Designing a nanobody against UPF0235 protein C7378_2053

The surface this nanobody covers on UPF0235 protein C7378_2053, from Terriglobia, consists of the end of a helix, nearby loops and the last residue of the chain shown. It mixes small hydrophobic side chains with charged groups and exposed backbone. Every structure and binding outcome here is a computed prediction, not a measurement.

Target sequence, possibly one domain of the protein: MSRFKSAENSAELRARLVREGSLILEIKVIPRAPVSGVAERMANGALKIKVAAPPEKGKANDEVCAVLAEYLDVPKRNVEVMLGHTSHQKRVRVVI

Starting nanobody: EVQLVESGGGLVQAGGSLRLSCVASGITLKGSRNAWYRQPPGNERDWVATIFNDVTVEADSVKGRFTVSRDNAKNTLYLQMNSLEPEDTATYYCWDQYKKIWGQGTLVTVSS

Folding the sequences together gives this model.
Amino acid sequence: MSRFKSAENSAELRARLVREGSLILEIKVIPRAPVSGVAERMANGALKIKVAAPPEKGKANDEVCAVLAEYLDVPKRNVEVMLGHTSHQKRVRVVI
Amino acid sequence: EVQLVESGGGLVQAGGSLRLSCVASGITLKGSRNAWYRQPPGNERDWVATIFNDVTVEADSVKGRFTVSRDNAKNTLYLQMNSLEPEDTATYYCWDQYKKIWGQGTLVTVSS
């Protein structure tokens, strides 16, 4: 059940990325999670991302970029936090 | 020398099919974002389809009829065009985003 929904969500975002060449994503971070990964898309359109790292000194930002890069099948350097570097709510840009 | 060369265009009756090829030399298509565009006579160049890795997207006007694909071993981009309509008449161009280069185009004419 959740595996199908997760795969369907990544496919829609991957298609939009390929069509447009870039994405701007609103991210809500859930820190100190047992396993890192994309959890779900929230009702307001934001993407909920679980990170294992503690929320300090950019470690959560690095992990967010790594999780999104794997989720979208792009190199990590193509993923950049634009806003919210010290917030659980972040704006992230992906470019291909 | 870096170039993209399209081929496979021609005259075809409505309802017919064509397969366009775009052979790349001097660059590698694998890992790039590649696309097909078309320019109808007297009009601007319109986007048709794009491929990146294994993901493809097509314009709504051709979805279900046209399929973009890439053979990385042959360094070639393809456009399979089925159920062609007279409004598909255009010069078709391939595009590579990493080098920002166009091919010279191949003309497709669809007669009614």

Numbering is sequential along each chain and follows no antibody scheme. The binder starts with its CDR2 loop lying across target Val18, flanked by contacts from CDR1, CDR3 and the framework. Each variant is built on and compared with the reference, the best design so far. All edits are to the binder.

1. Problem: What follows from Asn53Trp, Val57Ala and Glu58Gly? In CDR2, Asn53 hydrogen-bonds to the side chain and backbone of target Asp73, Val57 rests against target Ala15, Val18 and Arg19, and Glu58 grazes that arginine. Solution: The result is a predicted loss, with no reliable placement of the binder. Disturbing a polar anchor while trimming a hydrophobic contact may be responsible, but the three edits cannot be separated.

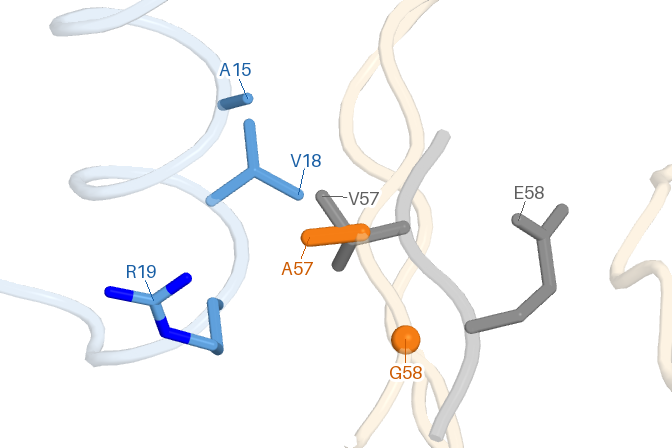
Val57Ala and Glu58Gly near target Ala15, Val18 and Arg19, with old side chains gray, new ones orange and target residues blue. Throughout, dashed lines are the polar contacts of just the one model drawn; the text follows the consensus of the predictions, so the two can differ.

2. Problem: How do the hydrophobic swaps Phe52Ile and Val55Ile fare? Phe52 lies against target Val18 and Ile96, and Val55 against target Arg14 and Val18. Solution: They are expected to hurt, and the complex becomes uncertain. Both positions stay nonpolar, so shape may matter: isoleucine lacks the flat ring at 52 and adds bulk at 55.

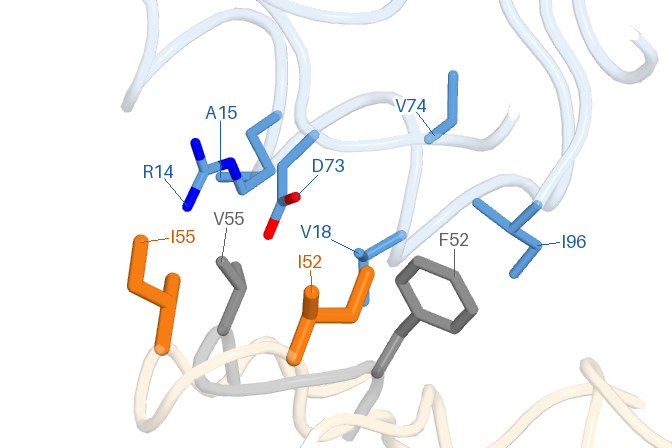
Phe52Ile and Val55Ile beside target Arg14, Val18 and Ile96.

3. Problem: What happens with Arg33His, Thr50Met and Gln97Met? Arg33, in CDR1, hydrogen-bonds to the backbone of target Val18 and Arg19 and touches target Gly21 and Ile96. Thr50 contacts target Val18, while Gln97, in CDR3, hydrogen-bonds to the backbone of target Ile96. Solution: A loss is predicted, and no dependable arrangement emerges. Histidine is shorter than arginine and methionine is a poor hydrogen-bonding partner, though no single edit can be blamed.

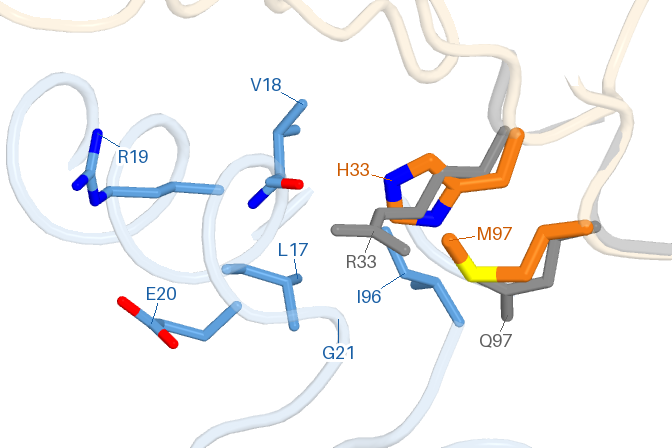
Arg33His and Gln97Met, overlaid on the earlier design's pose, near target Val18, Arg19 and Ile96.

4. Problem: What does Arg33Lys do alone? It keeps the positive charge on the side chain that bonds to the backbone of target Val18 and Arg19. Solution: Even this conservative edit is expected to hurt, leaving the binder's position unresolved. Charge apparently is not enough. Arginine's flat guanidinium group can donate hydrogen bonds to several carbonyls at a helix end, a geometry that lysine's single amine probably cannot match.

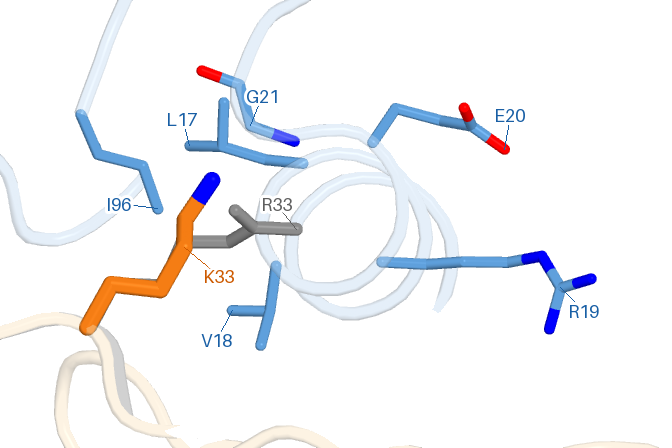
Arg33Lys, overlaid on the earlier design's pose, by target Val18, Arg19 and Gly21.

5. Problem: What comes of Phe52Ser with Glu58Gly? The Phe52 ring spans target Val18 and Ile96, whereas Glu58 only brushes target Arg19. Solution: This variant brings a predicted loss and cannot be placed with confidence. Serine would leave two hydrophobic side chains less covered, and glycine may loosen the backbone; either could contribute.

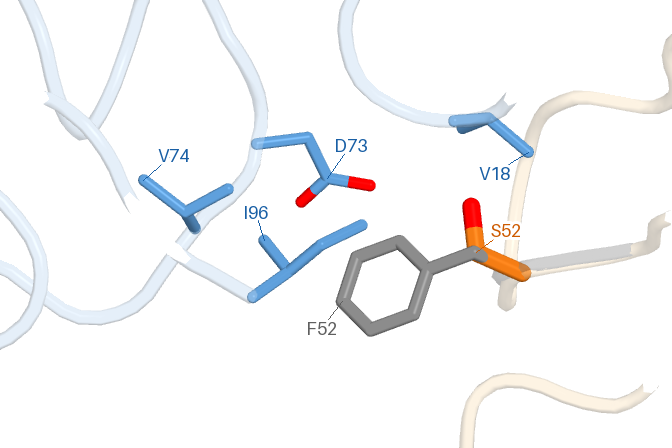
Phe52Ser, overlaid on the earlier design's pose, facing target Val18 and Ile96.

6. Problem: Suppose Arg33Leu and Phe52Leu are made together? Both original residues touch target Ile96, with Arg33 also bonding to the helix backbone and Phe52 covering target Val18. Solution: The pair is expected to hurt, and the docking is unsettled. Leucine's side chain offers neither hydrogen bonds nor a broad aromatic face, so both contacts may suffer.

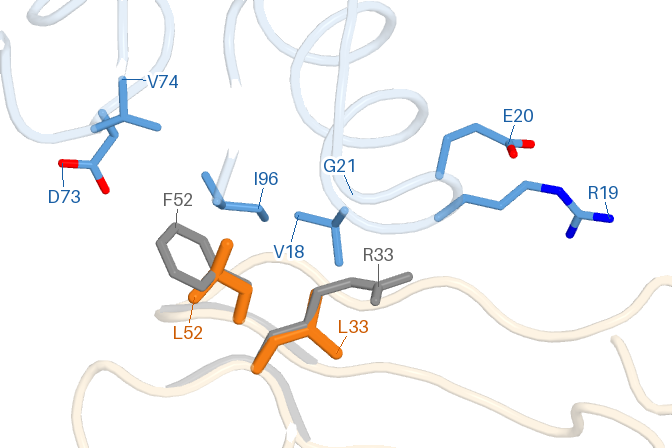
Arg33Leu and Phe52Leu, overlaid on the earlier design's pose, around target Val18, Arg19 and Ile96.

7. Problem: How does the binder respond to Arg33Tyr, Phe52Asn and Val55Ala? All three original residues meet target Val18, Arg33 through its backbone and the others through close packing. Solution: The prediction is a loss, with no trustworthy complex to inspect. The variant plausibly gives up both hydrogen bonds and nonpolar cover around that valine.

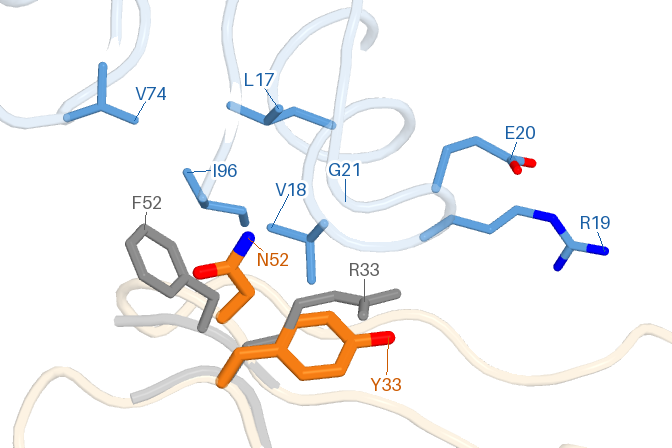
Arg33Tyr and Phe52Asn, overlaid on the earlier design's pose, near target Val18, Arg19 and Ile96.

8. Problem: What if three side chains grow, through Phe52Trp, Asn53Gln and Val57Leu? The originals contact target Val18 and Ile96, target Asp73, and target Ala15, Val18 and Arg19, respectively. Solution: Together they are expected to hurt, and the binding mode is left in doubt. Each edit keeps its chemical class, which suggests that at least one position has little room for this extra size.

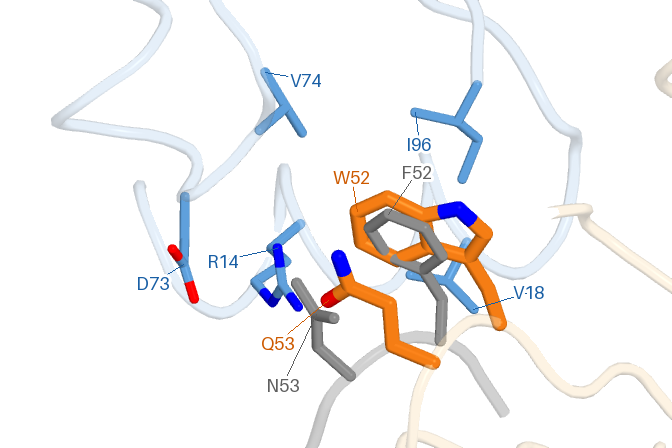
Phe52Trp and Asn53Gln beside target Val18, Asp73 and Ile96.

9. Problem: What is the effect of Phe52Tyr and Lys99Asp? Phe52 sits against target Val18 and Ile96, and Lys99, in CDR3, has no lasting contact with the target. Solution: This is a predicted gain, and the variant becomes the reference, carrying both edits forward. Tyr52 keeps the same partners, and Asp99 also stays clear of the target. The contacts do not explain the gain, which could come from the added hydroxyl, the reversed charge or both.

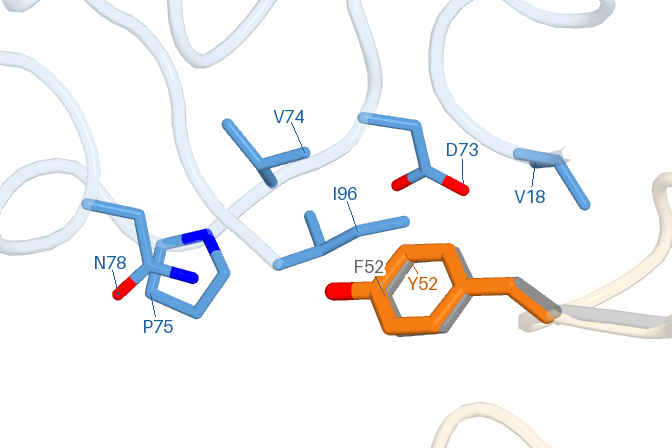
Phe52Tyr with target Val18, Val74 and Ile96 nearby.

10. Problem: Where do Tyr52Phe, Asn53Leu and Gln97Leu lead? Tyr52 covers target Val18 and Ile96, Asn53 bonds to target Asp73, and Gln97 bonds to the backbone of target Ile96. Solution: They lead to a large predicted loss, with no credible placement. All three edits remove polar groups, and setting leucine against a charged aspartate may be costly, but the variant does not isolate that effect.

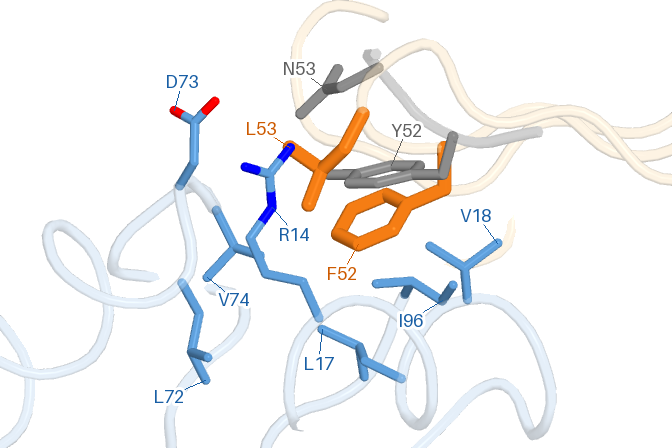
Tyr52Phe and Asn53Leu near target Val18, Asp73 and Ile96.

11. Problem: How does Asn53Ser fare alone? The asparagine holds target Asp73 by both side chain and backbone. Solution: The edit is expected to hurt. Ser53 merely brushes target Arg14 and Asp73, probably because it is too short to keep those hydrogen bonds. Binder Asp54 gains a salt bridge to target Arg14, which apparently does not compensate.

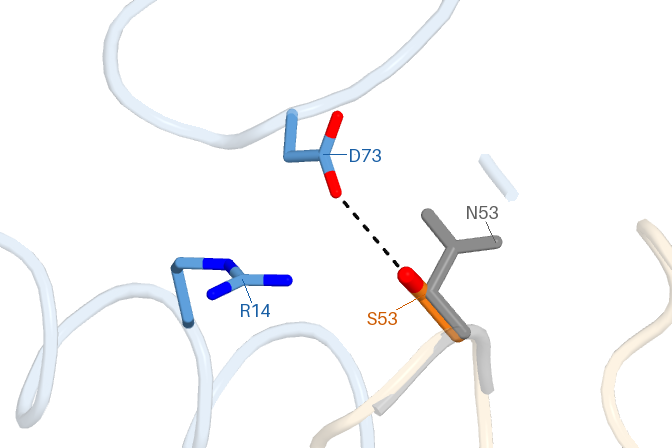
Asn53Ser near target Arg14 and Asp73.

12. Problem: What results from Ile51Thr, Gln97Phe and Tyr98Gln? Ile51 grazes target Val18, Gln97 hydrogen-bonds to the backbone of target Ile96, and Tyr98 makes no persistent contact. Solution: A large gain is predicted, and all three edits pass into the new reference. Thr51 still only grazes the valine, and neither Phe97 nor Gln98 contacts the target steadily. The hydrogen bond from position 97 is thus dispensable here. The contacts do not account for the gain; a change in the binder's own loop shapes is one possibility.

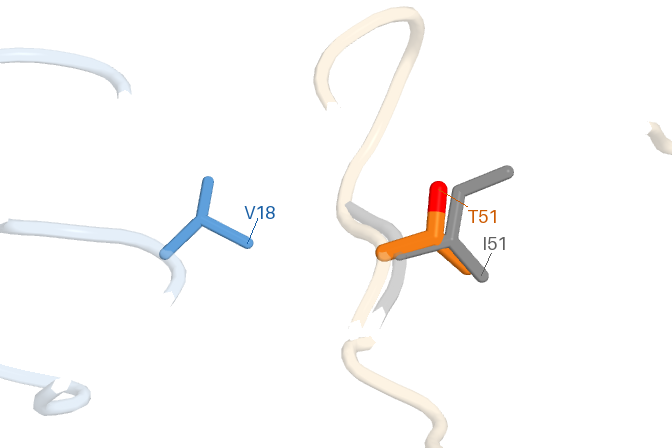
Ile51Thr next to target Val18.

13. Problem: What does Arg33Leu do by itself in this reference? Arg33 still bonds to the backbone of target Val18 and Arg19 and leans on target Gly21 and Ile96. Solution: It is expected to hurt badly, and the binder no longer settles into a reliable position. As with lysine, the likely cause is the missing guanidinium group, for which a hydrocarbon side chain offers no substitute.

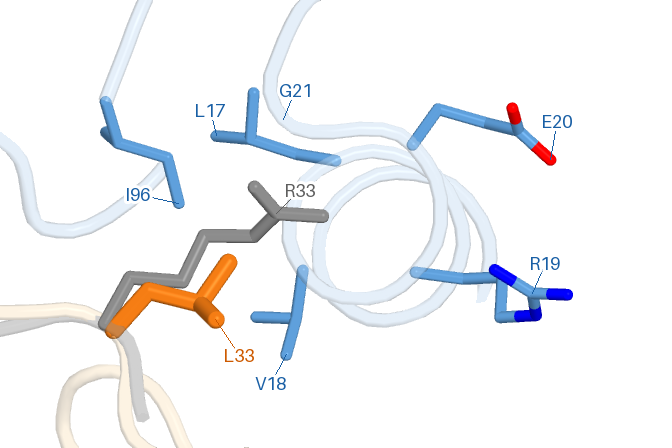
Arg33Leu, overlaid on the earlier design's pose, by target Val18, Arg19 and Gly21.

14. Problem: What does Asn53His change? Asn53 supplies the hydrogen bonds to the side chain and backbone of target Asp73. Solution: The edit is expected to help, and His53 joins the reference. Histidine keeps both kinds of bond and also rests against the aspartate, so it seems to add contact while retaining the reach that serine lacks. Binder Asp54 gains a salt bridge to target Arg14, though it also comes close to the like charge of target Asp73. That bridge appears with Ser53 too, so it is unlikely to explain the gain alone.

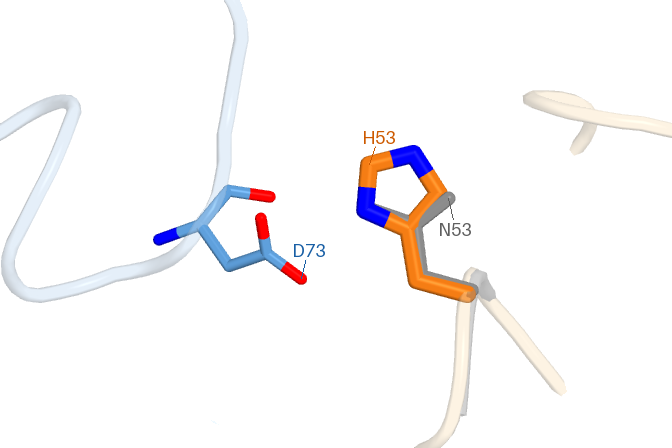
Asn53His beside target Asp73.

15. Problem: What follows from Arg33Gly, Tyr52Leu and Asp54Glu? Arg33 bonds to the helix backbone, Tyr52 by now touches target Val74 as well as Val18 and Ile96, and Asp54 pairs with target Arg14 near target Asp73. Solution: The predicted loss is large, and the complex is poorly defined. Removing the arginine could suffice, judging by the single edits there, but the lost ring and longer acid may add to it.

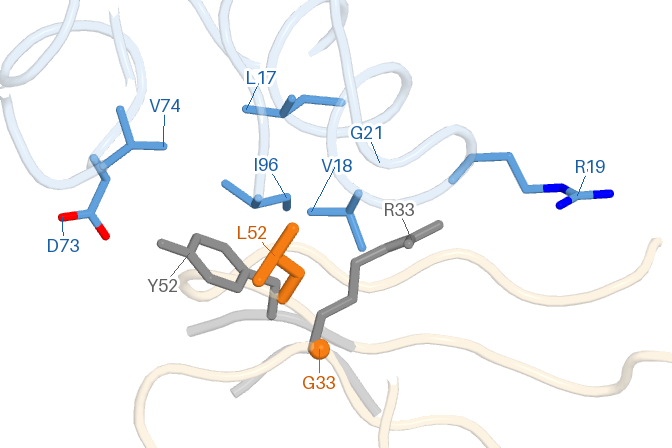
Tyr52Leu and Arg33Gly, overlaid on the earlier design's pose, around target Val18, Arg19, Val74 and Ile96.

16. Problem: How does Thr51Ala fare? Thr51 makes only glancing contact with target Val18. Solution: This small edit produces a large predicted loss. Ala51 grazes the valine as before, but other contacts shift. Binder Arg33 loses its bond to the backbone of target Arg19 and presses against target Val18, while binder Val57 loses contact with that valine. Threonine and the original isoleucine both branch at the beta carbon, so position 51 may brace CDR2 in a way alanine cannot.

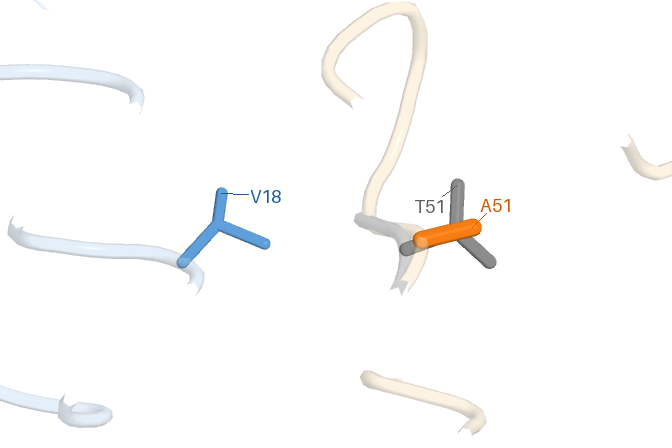
Thr51Ala next to target Val18.

17. Problem: What comes of Arg33Trp, Asp54Gln and Val57Ala? Arg33 bonds to the backbone of target Val18 and Arg19, Asp54 forms the salt bridge to target Arg14, and Val57 lies along target Ala15, Val18 and Arg19. Solution: The combination is expected to hurt greatly, and no convincing pose remains. Glutamine removes the repulsion from target Asp73 but also the charge pair, and the other edits probably weaken the hold on the helix. Their separate shares are unknown.

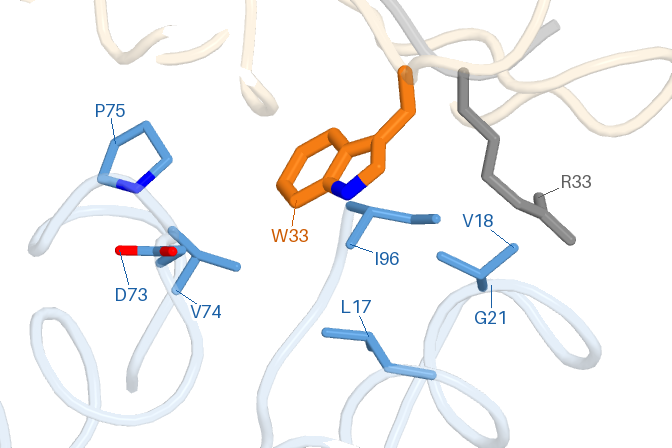
Arg33Trp near target Val18, Gly21 and Ile96.

The best design overall is variant 14, which carries Ile51Thr, Phe52Tyr, Asn53His, Gln97Phe, Tyr98Gln and Lys99Asp. It shows a large predicted gain over the start, and its interface is modelled with confidence.

Final sequence: EVQLVESGGGLVQAGGSLRLSCVASGITLKGSRNAWYRQPPGNERDWVATTYHDVTVEADSVKGRFTVSRDNAKNTLYLQMNSLEPEDTATYYCWDFQDKIWGQGTLVTVSS

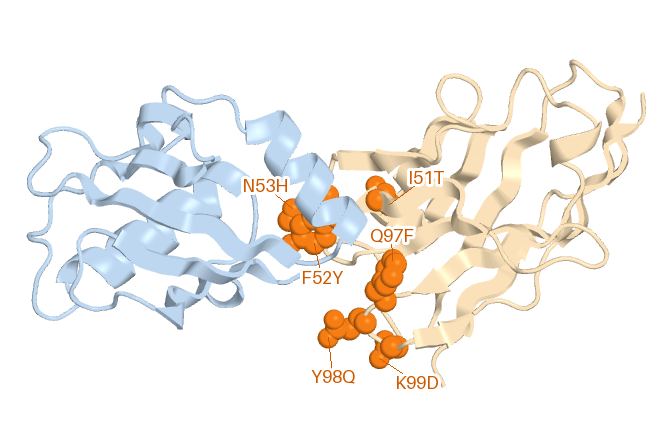
The whole final complex, with the target pale blue, the binder pale orange and side chains that differ from the start as orange spheres.

For this target, the predictions favor a hydrophobic cover over Val18 with polar anchors on either side. One anchor is arginine at binder position 33, bonding to the backbone of target Val18 and Arg19. The other is position 53, facing target Asp73, where histidine is preferred to asparagine and asparagine to serine. Between them, the best design has tyrosine at 52 over target Val18, Val74 and Ile96. Binder Thr50, Val55 and Val57 complete the cover, framework Trp47 meets target Arg19, and Asp54 pairs with target Arg14, although none of these is tested alone. Position 51 appears to need a branched side chain despite its slight contact. Phe97, Gln98 and Asp99 accompany predicted gains, but their individual value is unknown.

The predictions argue against replacing Arg33, even with lysine, and against shrinking position 53 to serine or 51 to alanine. They also disfavor variants with a nonaromatic residue or tryptophan at 52, though that evidence comes only from combined edits.